Target: MRKIISKGYMTSLINDMTNMETLWIDDEKTRNKQFKTMLKSGKCEDLIKLIFNKRYSKSISKKLNKADKEIIKEAERLLNEEFAVILNISPNEVNSYISSQIS
Starting design: VH: QVQLQQSGPELVRPGVSVKISCKGSGYTFTKYAIHWVKQSHAKSLEWIGVFFTNIDDTNYNQKFKGRATMTVDKSSSTAYMELARLTSEDSAIYYCARGLTILLLELTMAYWGQGTSVTVSS VL: DIVLTQSPASLAVSLGQRATISCRASESVDEDFFSWLNWFQQKPGQPPKLLISAGSKRASGVPARFIGSGSGTDFSLNIHPVEEDDTAMYFCQQIDNQPLTFGGGTKLEIK

Folding the sequences together gives this model.
Amino acid sequence: MRKIISKGYMTSLINDMTNMETLWIDDEKTRNKQFKTMLKSGKCEDLIKLIFNKRYSKSISKKLNKADKEIIKEAERLLNEEFAVILNISPNEVNSYISSQIS
Amino acid sequence: QVQLQQSGPELVRPGVSVKISCKGSGYTFTKYAIHWVKQSHAKSLEWIGVFFTNIDDTNYNQKFKGRATMTVDKSSSTAYMELARLTSEDSAIYYCARGLTILLLELTMAYWGQGTSVTVSS
Amino acid sequence: DIVLTQSPASLAVSLGQRATISCRASESVDEDFFSWLNWFQQKPGQPPKLLISAGSKRASGVPARFIGSGSGTDFSLNIHPVEEDDTAMYFCQQIDNQPLTFGGGTKLEIK
């Protein structure tokens, strides 16, 4: 397990979150492999990008398969748990916190 | 500087089609989504649809599906919206707009063309 | 379709005071970290101008006196202090579900 990131680095991630770029991979097998690699890295940047691929698939009206959805759900859990520790709050409060910091 | 330049005003009879152009400049045209929006006399805004230029795919508001056709010409960095079988209720200002970012905020219409007035006279 | 109801339909506010514009969504527009709710300003003869994205994020070049807030179904745009240049129509927009929809607009006049 990597070290928990600093509060300062978390804050920079939140502030730059909307500028993160990743490519949509249309091929299901290639996408699933990439998603597994990103989840295994455990890096907050990769976890955020996984969550954004869920949003992008909705925007372009493409369905994620069950394997992709499970990876993204785990990415959401891991990100919320780490941010909750940094912030000393409940994991279910993390999304509201992030939302309040975007401005 | 991002700019969207639309074609000029249209005065047409009922039952014909109109095709509006939207030329993008100051950015990589093929990376960003292009939206089309109708604004009627009541100032109400209606989303017509989006063209995702990076994947060559579209989503239409069901209200306009079958009458509106969105296309792009990548070589000229120009988007088009054609609206068929016009009635007086189609008299409005039509805007093109570009998404703010490539991935997350592609549905946030950050840069707008100047608008194209379409008048359908009976 | 998600219906956005703006209130009031119009308001007049004294220079330097606070203007508050409300937008209520027929269902939650929150997903993940964001409220998928935008605010636009539109002056006569001009296209809409993006003020606020993602519920509360000011667009580039938008003064700090424009504050978007709220979550779920209830959102507001606060303008404080109002300036003469703020006379315009204001629209909320949701981008959570397609079709993308706009509020009916709020006309702000500076007394």

The target is a CarD C-terminal domain-containing protein from Clostridium, and the sequence shown may be only one domain of it. The binder is an antibody Fv with a heavy chain (HC) and a light chain (LC), each numbered sequentially from its first residue. Structures and outcomes alike are computed: every change in binding described here is predicted, and none has been measured.

The site combines helices and loops of the target. Target Met17, Ile51, Phe52, Leu79 and Ile98 offer a greasy surface, which LC Phe33 covers in the starting model, with LC Phe34 beside it. Next to this lies a basic patch, target Lys54, Arg55 and Lys58, faced by the acidic LC residues Glu31, Asp32 and Asp96. The heavy chain covers the neighboring stretch around target Thr18, Thr22, Tyr56, Ser59 and Ile60, using its second and third CDR loops.

Variant 1

Problem: Tell me plainly whether HC p.Asp57Gly/p.Leu103Glu, one swap in CDR-H2 and one in CDR-H3, helps or harms the binder's binding relative to the starting design.

Solution: It is predicted to help, and both swaps are carried forward. HC Leu103 rests against target Thr22 and Tyr56. HC Glu103 keeps those neighbors, reaches target Glu21, and hydrogen-bonds to both the side chain and the backbone of Thr22. HC Asp57 has only a marginal contact with target Lys62, and Gly57 has none. HC Glu106 loses its hydrogen bond to target Ser59. A polar side chain probably suits the threonine better than leucine does, but the two swaps are not separated.

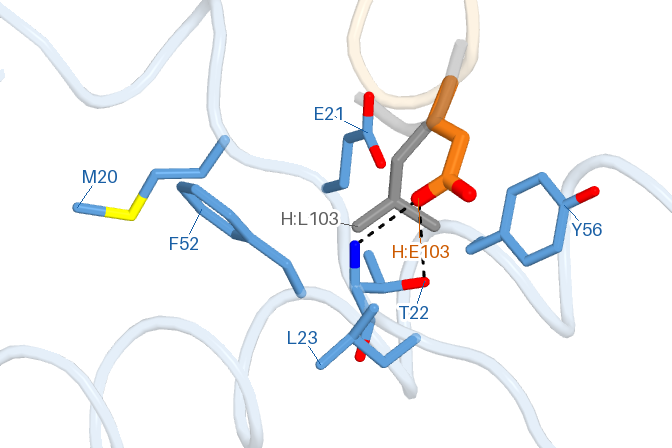
HC p.Leu103Glu near target Glu21, Thr22 and Tyr56, with the old side chain in gray, the new one in orange and the target's residues in blue. In every panel, a dashed line is a polar contact in that particular model; a bond that most other predictions lack is treated as absent in the text.

Variant 2

Problem: Could you kindly advise me whether LC p.Asp32Asn/p.Phe34Tyr, both in CDR-L1, weakens or strengthens the grip of this binder on the target, compared with the best design so far?

Solution: It is expected to weaken it, so neither swap is kept. LC Asp32 forms a salt bridge with target Lys54, although it also sits near the like-charged Glu76. Asn32 gives up the salt bridge and hydrogen-bonds to Glu76 instead, while still touching Ile51. LC Tyr34 keeps the neighbors of Phe34: target Thr18, Phe52 and Ile102. Losing a negative charge beside a lysine is a plausible reason for the decline, though the pair is tested only together.

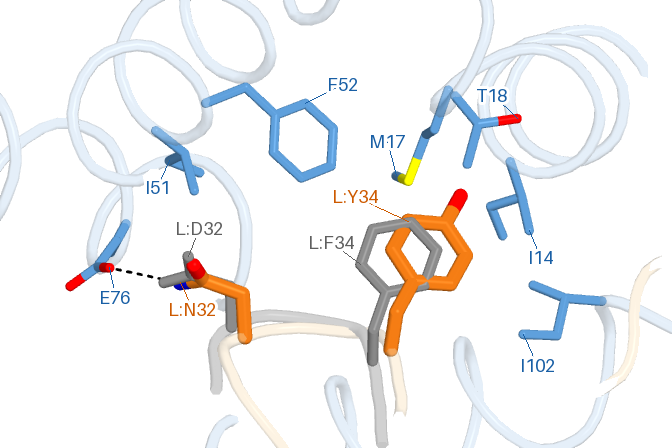
LC p.Asp32Asn/p.Phe34Tyr near target Ile51, Phe52, Glu76 and Ile102.

Variant 3

Problem: Any binding benefit from LC p.Phe34Leu, a single swap in CDR-L1, over the best design so far?

Solution: No benefit and no harm is predicted, and the best design so far stands. LC Phe34 lies against target Thr18, Phe52 and Ile102. Leu34 still covers Thr18 and Ile102 but lets go of Phe52, which LC Asp32 now touches instead. Both side chains are hydrophobic, which may be why the smaller one is tolerated.

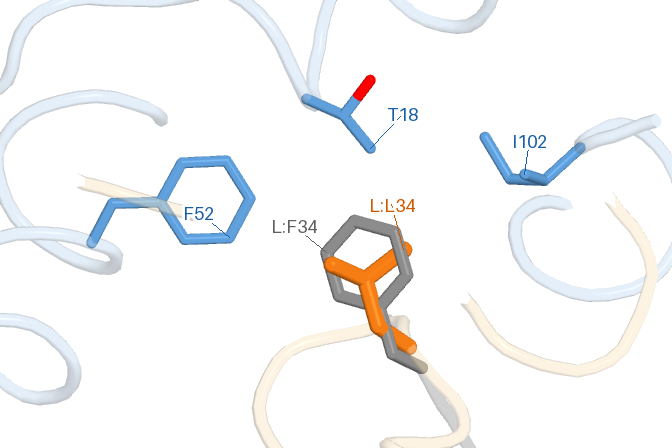
LC p.Phe34Leu near target Thr18, Phe52 and Ile102.

Variant 4

Problem: Should HC p.Asn54Asp/p.Asn59Ser with LC p.Phe34Leu go into the affinity-maturation round in place of the best design so far?

Solution: No; the combination is predicted to undermine binding, and it is dropped. In CDR-H2, HC Asn54 hydrogen-bonds to target Tyr56, and HC Asn59 hydrogen-bonds to the side chain of Ser61 and the backbone of Ser59. Asp54 and Ser59 on the heavy chain keep only slight contact with Tyr56 and Ser61. LC Phe34Leu alone is predicted to be neutral in this same background, so suspicion falls on the two heavy-chain swaps, most simply through their lost hydrogen bonds. Which of the two matters more is unresolved.

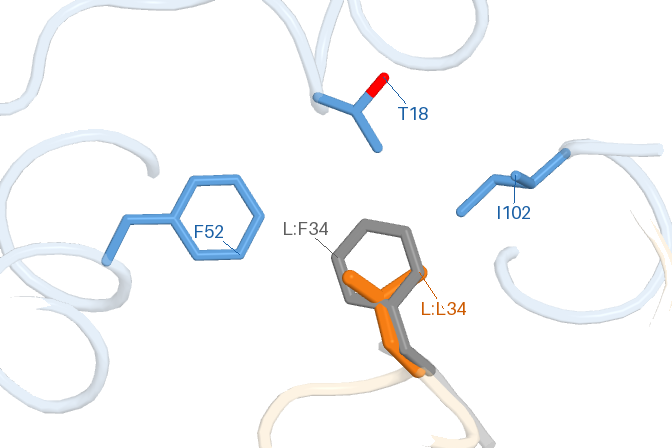
LC p.Phe34Leu, as part of this variant, near target Thr18, Phe52 and Ile102.

Variant 5

Problem: Explain whether the HC p.Leu105Phe with LC p.Asp96Asn/p.Gln98Tyr variant gains or loses affinity for the target compared with the best design so far.

Solution: It gains affinity, by prediction, and all three swaps are carried forward. LC Asp96 pairs its charge with target Arg55 and Lys58. Asn96 loses that salt bridge but hydrogen-bonds to Arg55, and its backbone still bonds to both residues. LC Tyr98 keeps Gln98's hydrogen bond to the backbone of target Ser59 and also lies against that residue. HC Phe105 touches target Thr18, as Leu105 does. The larger, aromatic Tyr98 may contribute, but no swap is tested alone.

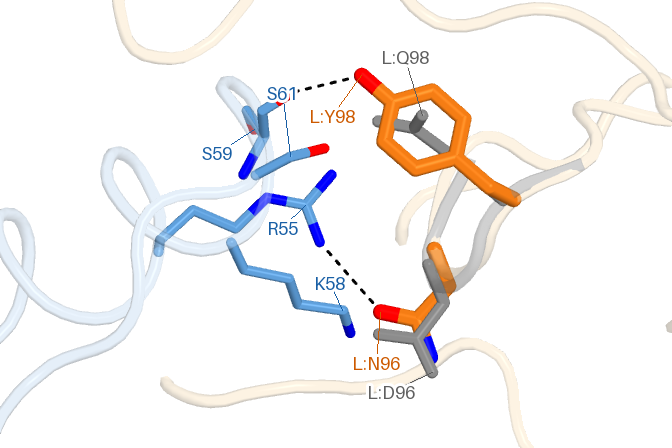
LC p.Asp96Asn/p.Gln98Tyr near target Arg55, Lys58 and Ser59.

Variant 6

Problem: Would the HC p.Leu107Pro variant, changed in CDR-H3, bind the target weaker than the best design so far, or stronger?

Solution: Much weaker, most likely, and the swap is rejected. HC Leu107 has only light contact with target Arg55 and Ser59, and Pro107 has no steady contact at all. That small loss hardly explains so large a drop. Changes appear elsewhere: HC Asn54 loses its hydrogen bond to target Tyr56, and HC Glu103 loses its contact with the Thr22 side chain, while HC Asn59 gains bonds to the backbone of Lys58 and Ser59. Proline's rigid ring may disturb the loop, but the contacts do not settle it.

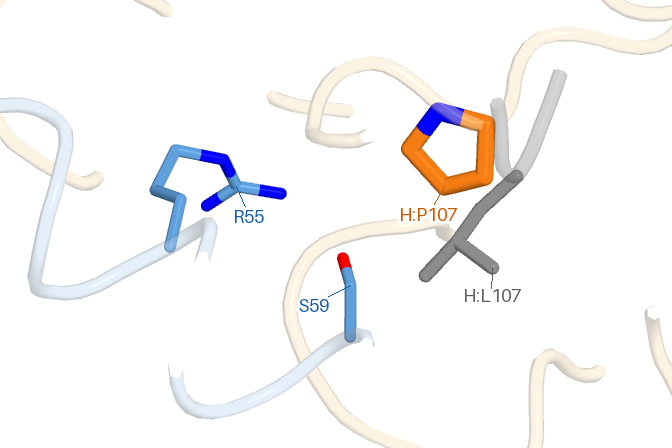
HC p.Leu107Pro near target Arg55 and Ser59.

Variant 7

Problem: Tell me plainly whether HC p.Glu106Pro, also in CDR-H3, helps or harms the binder's binding relative to the best design so far.

Solution: It is predicted to help, and Pro106 is carried forward. HC Glu106 lies against target Tyr56, whereas Pro106 only grazes Ser59, so the gain does not come from its own contacts. Nearby, HC Glu103 adds hydrogen bonds to the backbone of target Leu23 and Trp24. In exchange, HC Ile102 leaves target Glu21 and HC Leu104 leaves Arg55. The swap acts alone here, so the predicted gain belongs to it, possibly through the new bonds of Glu103.

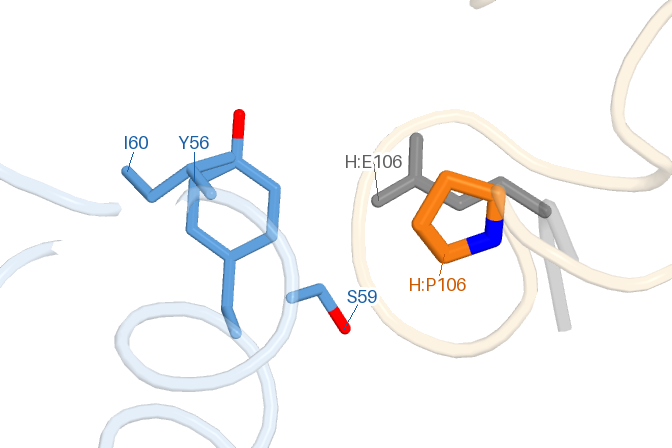
HC p.Glu106Pro near target Tyr56, Ser59 and Ile60.

Variant 8

Problem: Could you kindly advise me whether LC p.Glu31Asp/p.Phe34Trp, two swaps in CDR-L1, weakens or strengthens the grip of this binder on the target, compared with the best design so far?

Solution: It is predicted to weaken it greatly, so both swaps are dropped. LC Glu31 forms salt bridges with target Arg55 and Lys58. Asp31 has the same charge on a shorter side chain, and it only brushes Arg55. LC Trp34 keeps Phe52 and Ile102 and adds Ser99, but loses Met17 and Thr18. Nearby, LC Ser56 and Lys57 also lose contacts with Ile102 and Ser103. The lost salt bridges and the bulk of tryptophan are both plausible causes, and this variant cannot separate them.

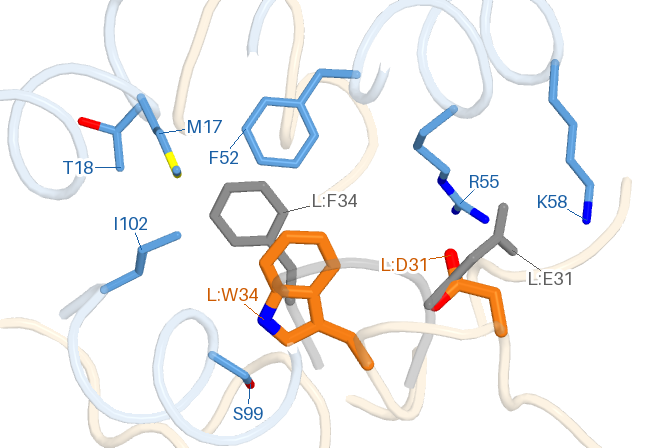
LC p.Glu31Asp/p.Phe34Trp near target Met17, Thr18, Phe52, Arg55, Lys58 and Ser99.

Variant 9

Problem: Any binding benefit from HC p.Ile55Gly, in CDR-H2, over the best design so far?

Solution: None is predicted, and no harm either; Ile55 stays. HC Ile55 rests on target Ile60, and Gly55, with no side chain to offer, gives that contact up. The neighboring HC Asp56 now touches and hydrogen-bonds to target Tyr56, though it also comes near the like-charged Asp26. The new polar contact may offset the lost greasy one.

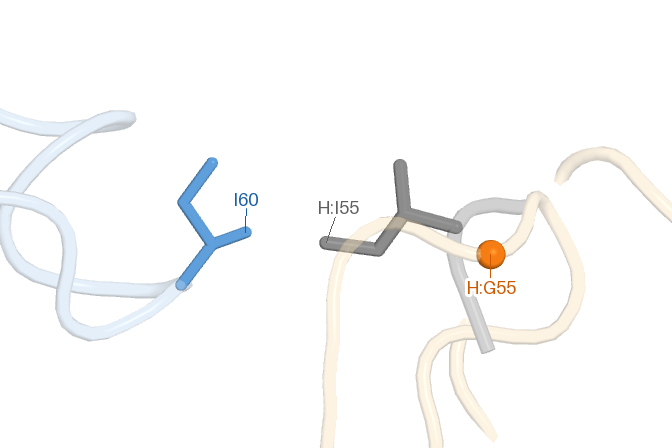
HC p.Ile55Gly near target Ile60.

Variant 10

Problem: Should LC p.Ser35Lys, in CDR-L1, go into the affinity-maturation round?

Solution: Optional; binding seems unaffected in the prediction, and the best design so far keeps Ser35. LC Ser35 makes only fleeting contact with target Ser99, while the longer Lys35 lies against it. LC Phe34 loses its touch on Thr18. Lysine finds no acidic partner here, which may be why its charge brings no gain.

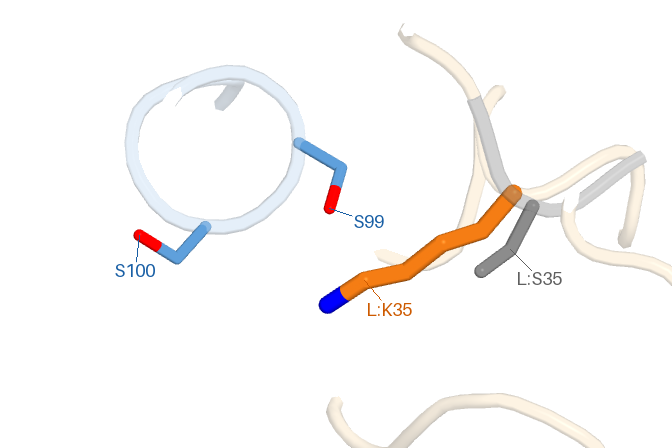
LC p.Ser35Lys near target Ser99 and Ser100.

Variant 11

Problem: Explain whether the LC p.Phe34Leu variant, now tried in the updated background, gains or loses affinity for the target compared with the best design so far.

Solution: Neither; affinity is predicted to be conserved, and Phe34 remains. LC Phe34 touches target Met17, Thr18, Phe52 and Ile102. Leu34 keeps only the last two. The adjacent LC Phe33 leaves Phe52 but gains a backbone-to-backbone hydrogen bond with Ser99. As before, leucine stays hydrophobic, which probably helps it pass.

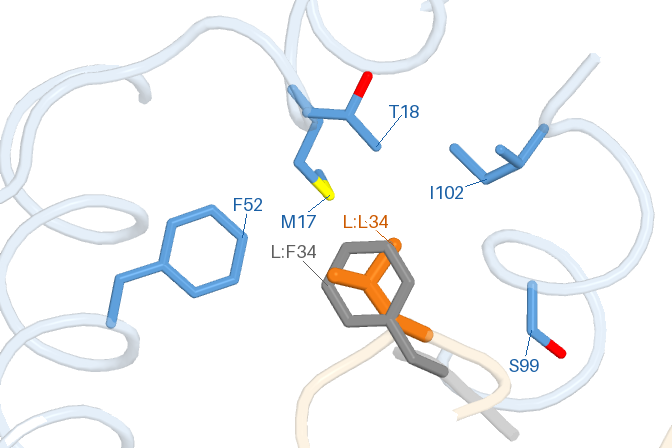
LC p.Phe34Leu near target Met17, Thr18, Phe52, Ser99 and Ile102.

Variant 12

Problem: Would the LC p.Phe33Tyr variant, changed in CDR-L1, bind the target weaker than the best design so far, or stronger?

Solution: Probably neither; the two are predicted to be roughly equal, and Phe33 is retained. LC Phe33 sits among target Met17, Ile51, Phe52, Leu79, Asn95 and Ile98. Tyr33 gives up Met17 and Phe52, keeps the others, and gains a hydrogen bond to Asn80. Tyrosine is still aromatic, and its added polar group finds a polar partner, so losses and gains may balance.

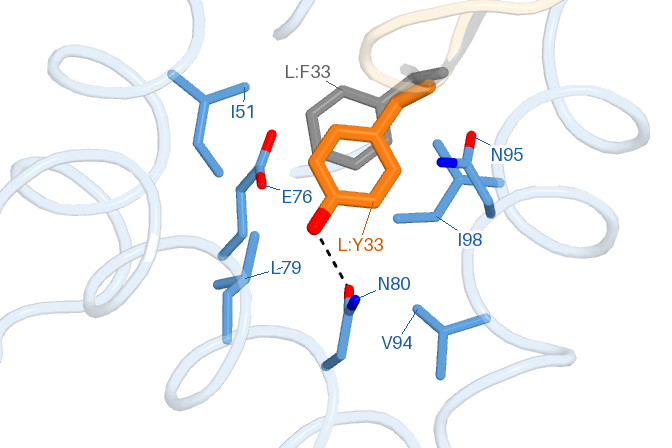
LC p.Phe33Tyr near target Ile51, Leu79, Asn80, Asn95 and Ile98.

Variant 13

Problem: Tell me plainly whether HC p.Leu107Ile with LC p.Ser35Tyr helps or harms the binder's binding relative to the best design so far.

Solution: It is predicted to do serious harm, and neither swap is kept. The whole binder shifts on the target. HC Ile107 now meets target Ile102, and LC Tyr35 lies against Asn95 and Ser96. Meanwhile HC Asn54 loses Tyr56, HC Ile55 loses Ile60, and HC Glu103 loses the backbone of Thr22. LC Ser35Lys is predicted to be neutral, so position 35 accepts some change; the bulky aromatic ring of Tyr35 may be harder to fit. HC Ile107 could equally be at fault.

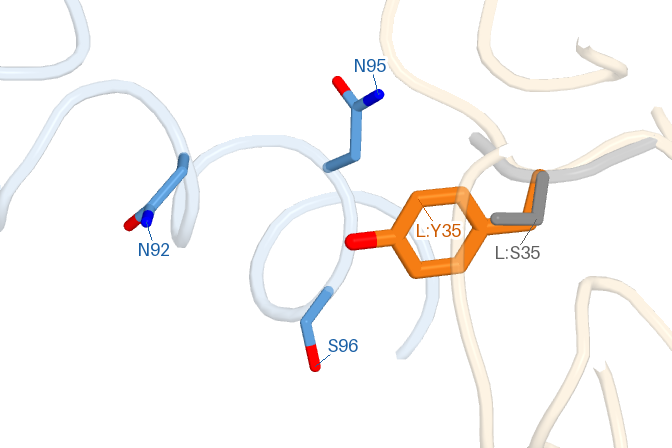
LC p.Ser35Tyr near target Asn92, Asn95 and Ser96, with the old binder laid onto the new pose.

Variant 14

Problem: Could you kindly advise me whether HC p.Glu103Tyr with LC p.Lys57Arg weakens or strengthens the grip of this binder on the target, compared with the best design so far?

Solution: Neither; the grip is predicted to be essentially unchanged, and the design stays as it is. HC Glu103 hydrogen-bonds along target Thr22, Leu23 and Trp24. Tyr103 replaces those bonds with broad contact over the same residues and Tyr56. In CDR-L2, LC Arg57 gains a hydrogen bond to target Thr18 but loses Ser103. Aromatic surface may compensate for the lost polar bonds, though the joint result could hide opposing effects.

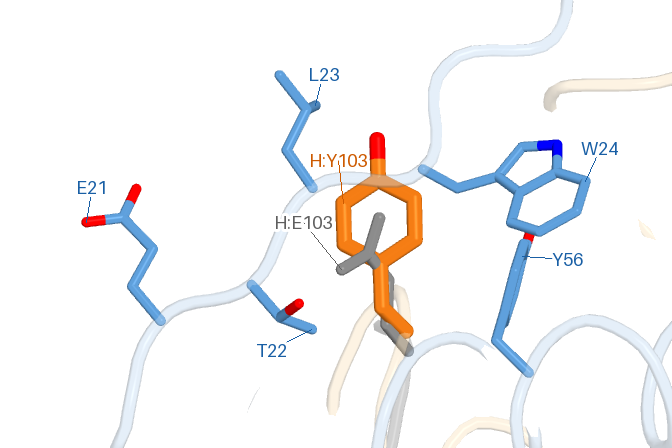
HC p.Glu103Tyr near target Glu21, Thr22, Leu23, Trp24 and Tyr56.

Variant 15

Problem: Any binding benefit from HC p.Ile102Lys, in CDR-H3, over the best design so far?

Solution: No benefit and no harm is predicted, and Ile102 stays. HC Ile102 barely meets target Tyr56, and Lys102 has only slight contact with Tyr56 and Glu21. Lysine's charge is opposite to that of Glu21, but no salt bridge forms in the model, which fits the flat result.

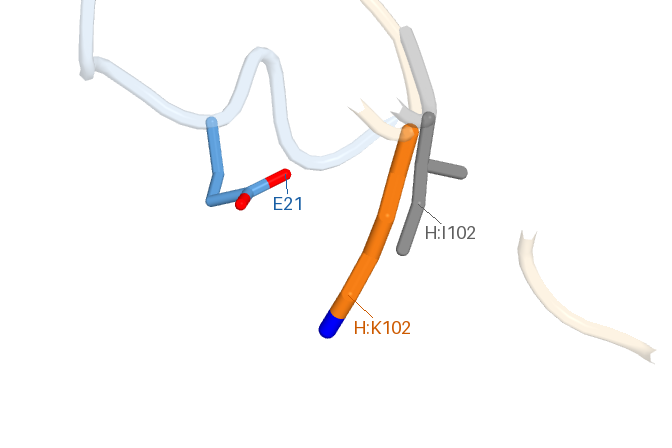
HC p.Ile102Lys near target Glu21.

The best design overall

The best design is the one reached at Variant 7. It carries HC p.Asp57Gly/p.Leu103Glu/p.Leu105Phe/p.Glu106Pro and LC p.Asp96Asn/p.Gln98Tyr, and its predicted binding is far better than that of the starting design.

Final design: VH: QVQLQQSGPELVRPGVSVKISCKGSGYTFTKYAIHWVKQSHAKSLEWIGVFFTNIDGTNYNQKFKGRATMTVDKSSSTAYMELARLTSEDSAIYYCARGLTIELFPLTMAYWGQGTSVTVSS VL: DIVLTQSPASLAVSLGQRATISCRASESVDEDFFSWLNWFQQKPGQPPKLLISAGSKRASGVPARFIGSGSGTDFSLNIHPVEEDDTAMYFCQQINNYPLTFGGGTKLEIK

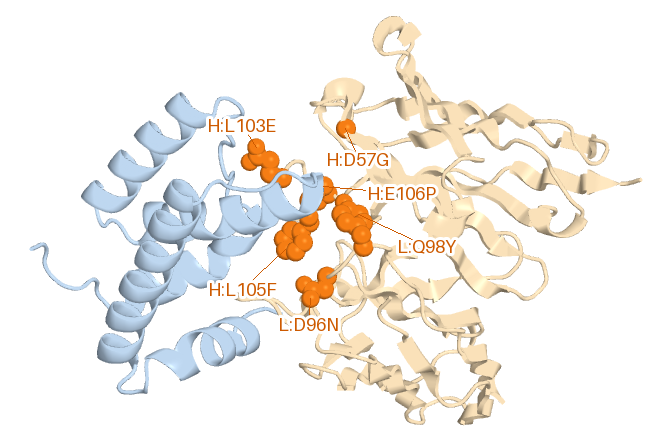
The whole final complex, with the target in pale blue, the binder in pale orange and the side chains that differ from the start as orange spheres.

What this target wants from a binder

The predictions favor an aromatic residue at LC 33, over the target's greasy surface; phenylalanine and tyrosine score alike. LC 34 wants a hydrophobic side chain of moderate size: phenylalanine and leucine are equivalent, while tyrosine and tryptophan appear only in weaker combinations.

Facing the basic patch, the predictions favor keeping LC Glu31 and Asp32. Shortening the first or neutralizing the second coincides with a loss, though always alongside a change at LC 34. Charge is not essential everywhere: LC Asn96 belongs to an improved combination, together with LC Tyr98 and HC Phe105.

On the heavy chain, Asn54 and Asn59 are best left as hydrogen-bonding asparagines, since replacing both probably costs binding. At HC 103, glutamate suits the exposed polar groups around target Thr22, and tyrosine appears workable. HC 106 favors proline. HC 107 does not, and leucine is the safest choice there, with isoleucine seen only in a poor pair.

HC 55, HC 102 and LC 35 look tolerant, although a bulky tyrosine at LC 35 is suspect. The predictions advise most strongly against proline at HC 107, and they urge caution with oversized rings in CDR-L1 and with giving up the acidic residues that face target Lys54, Arg55 and Lys58.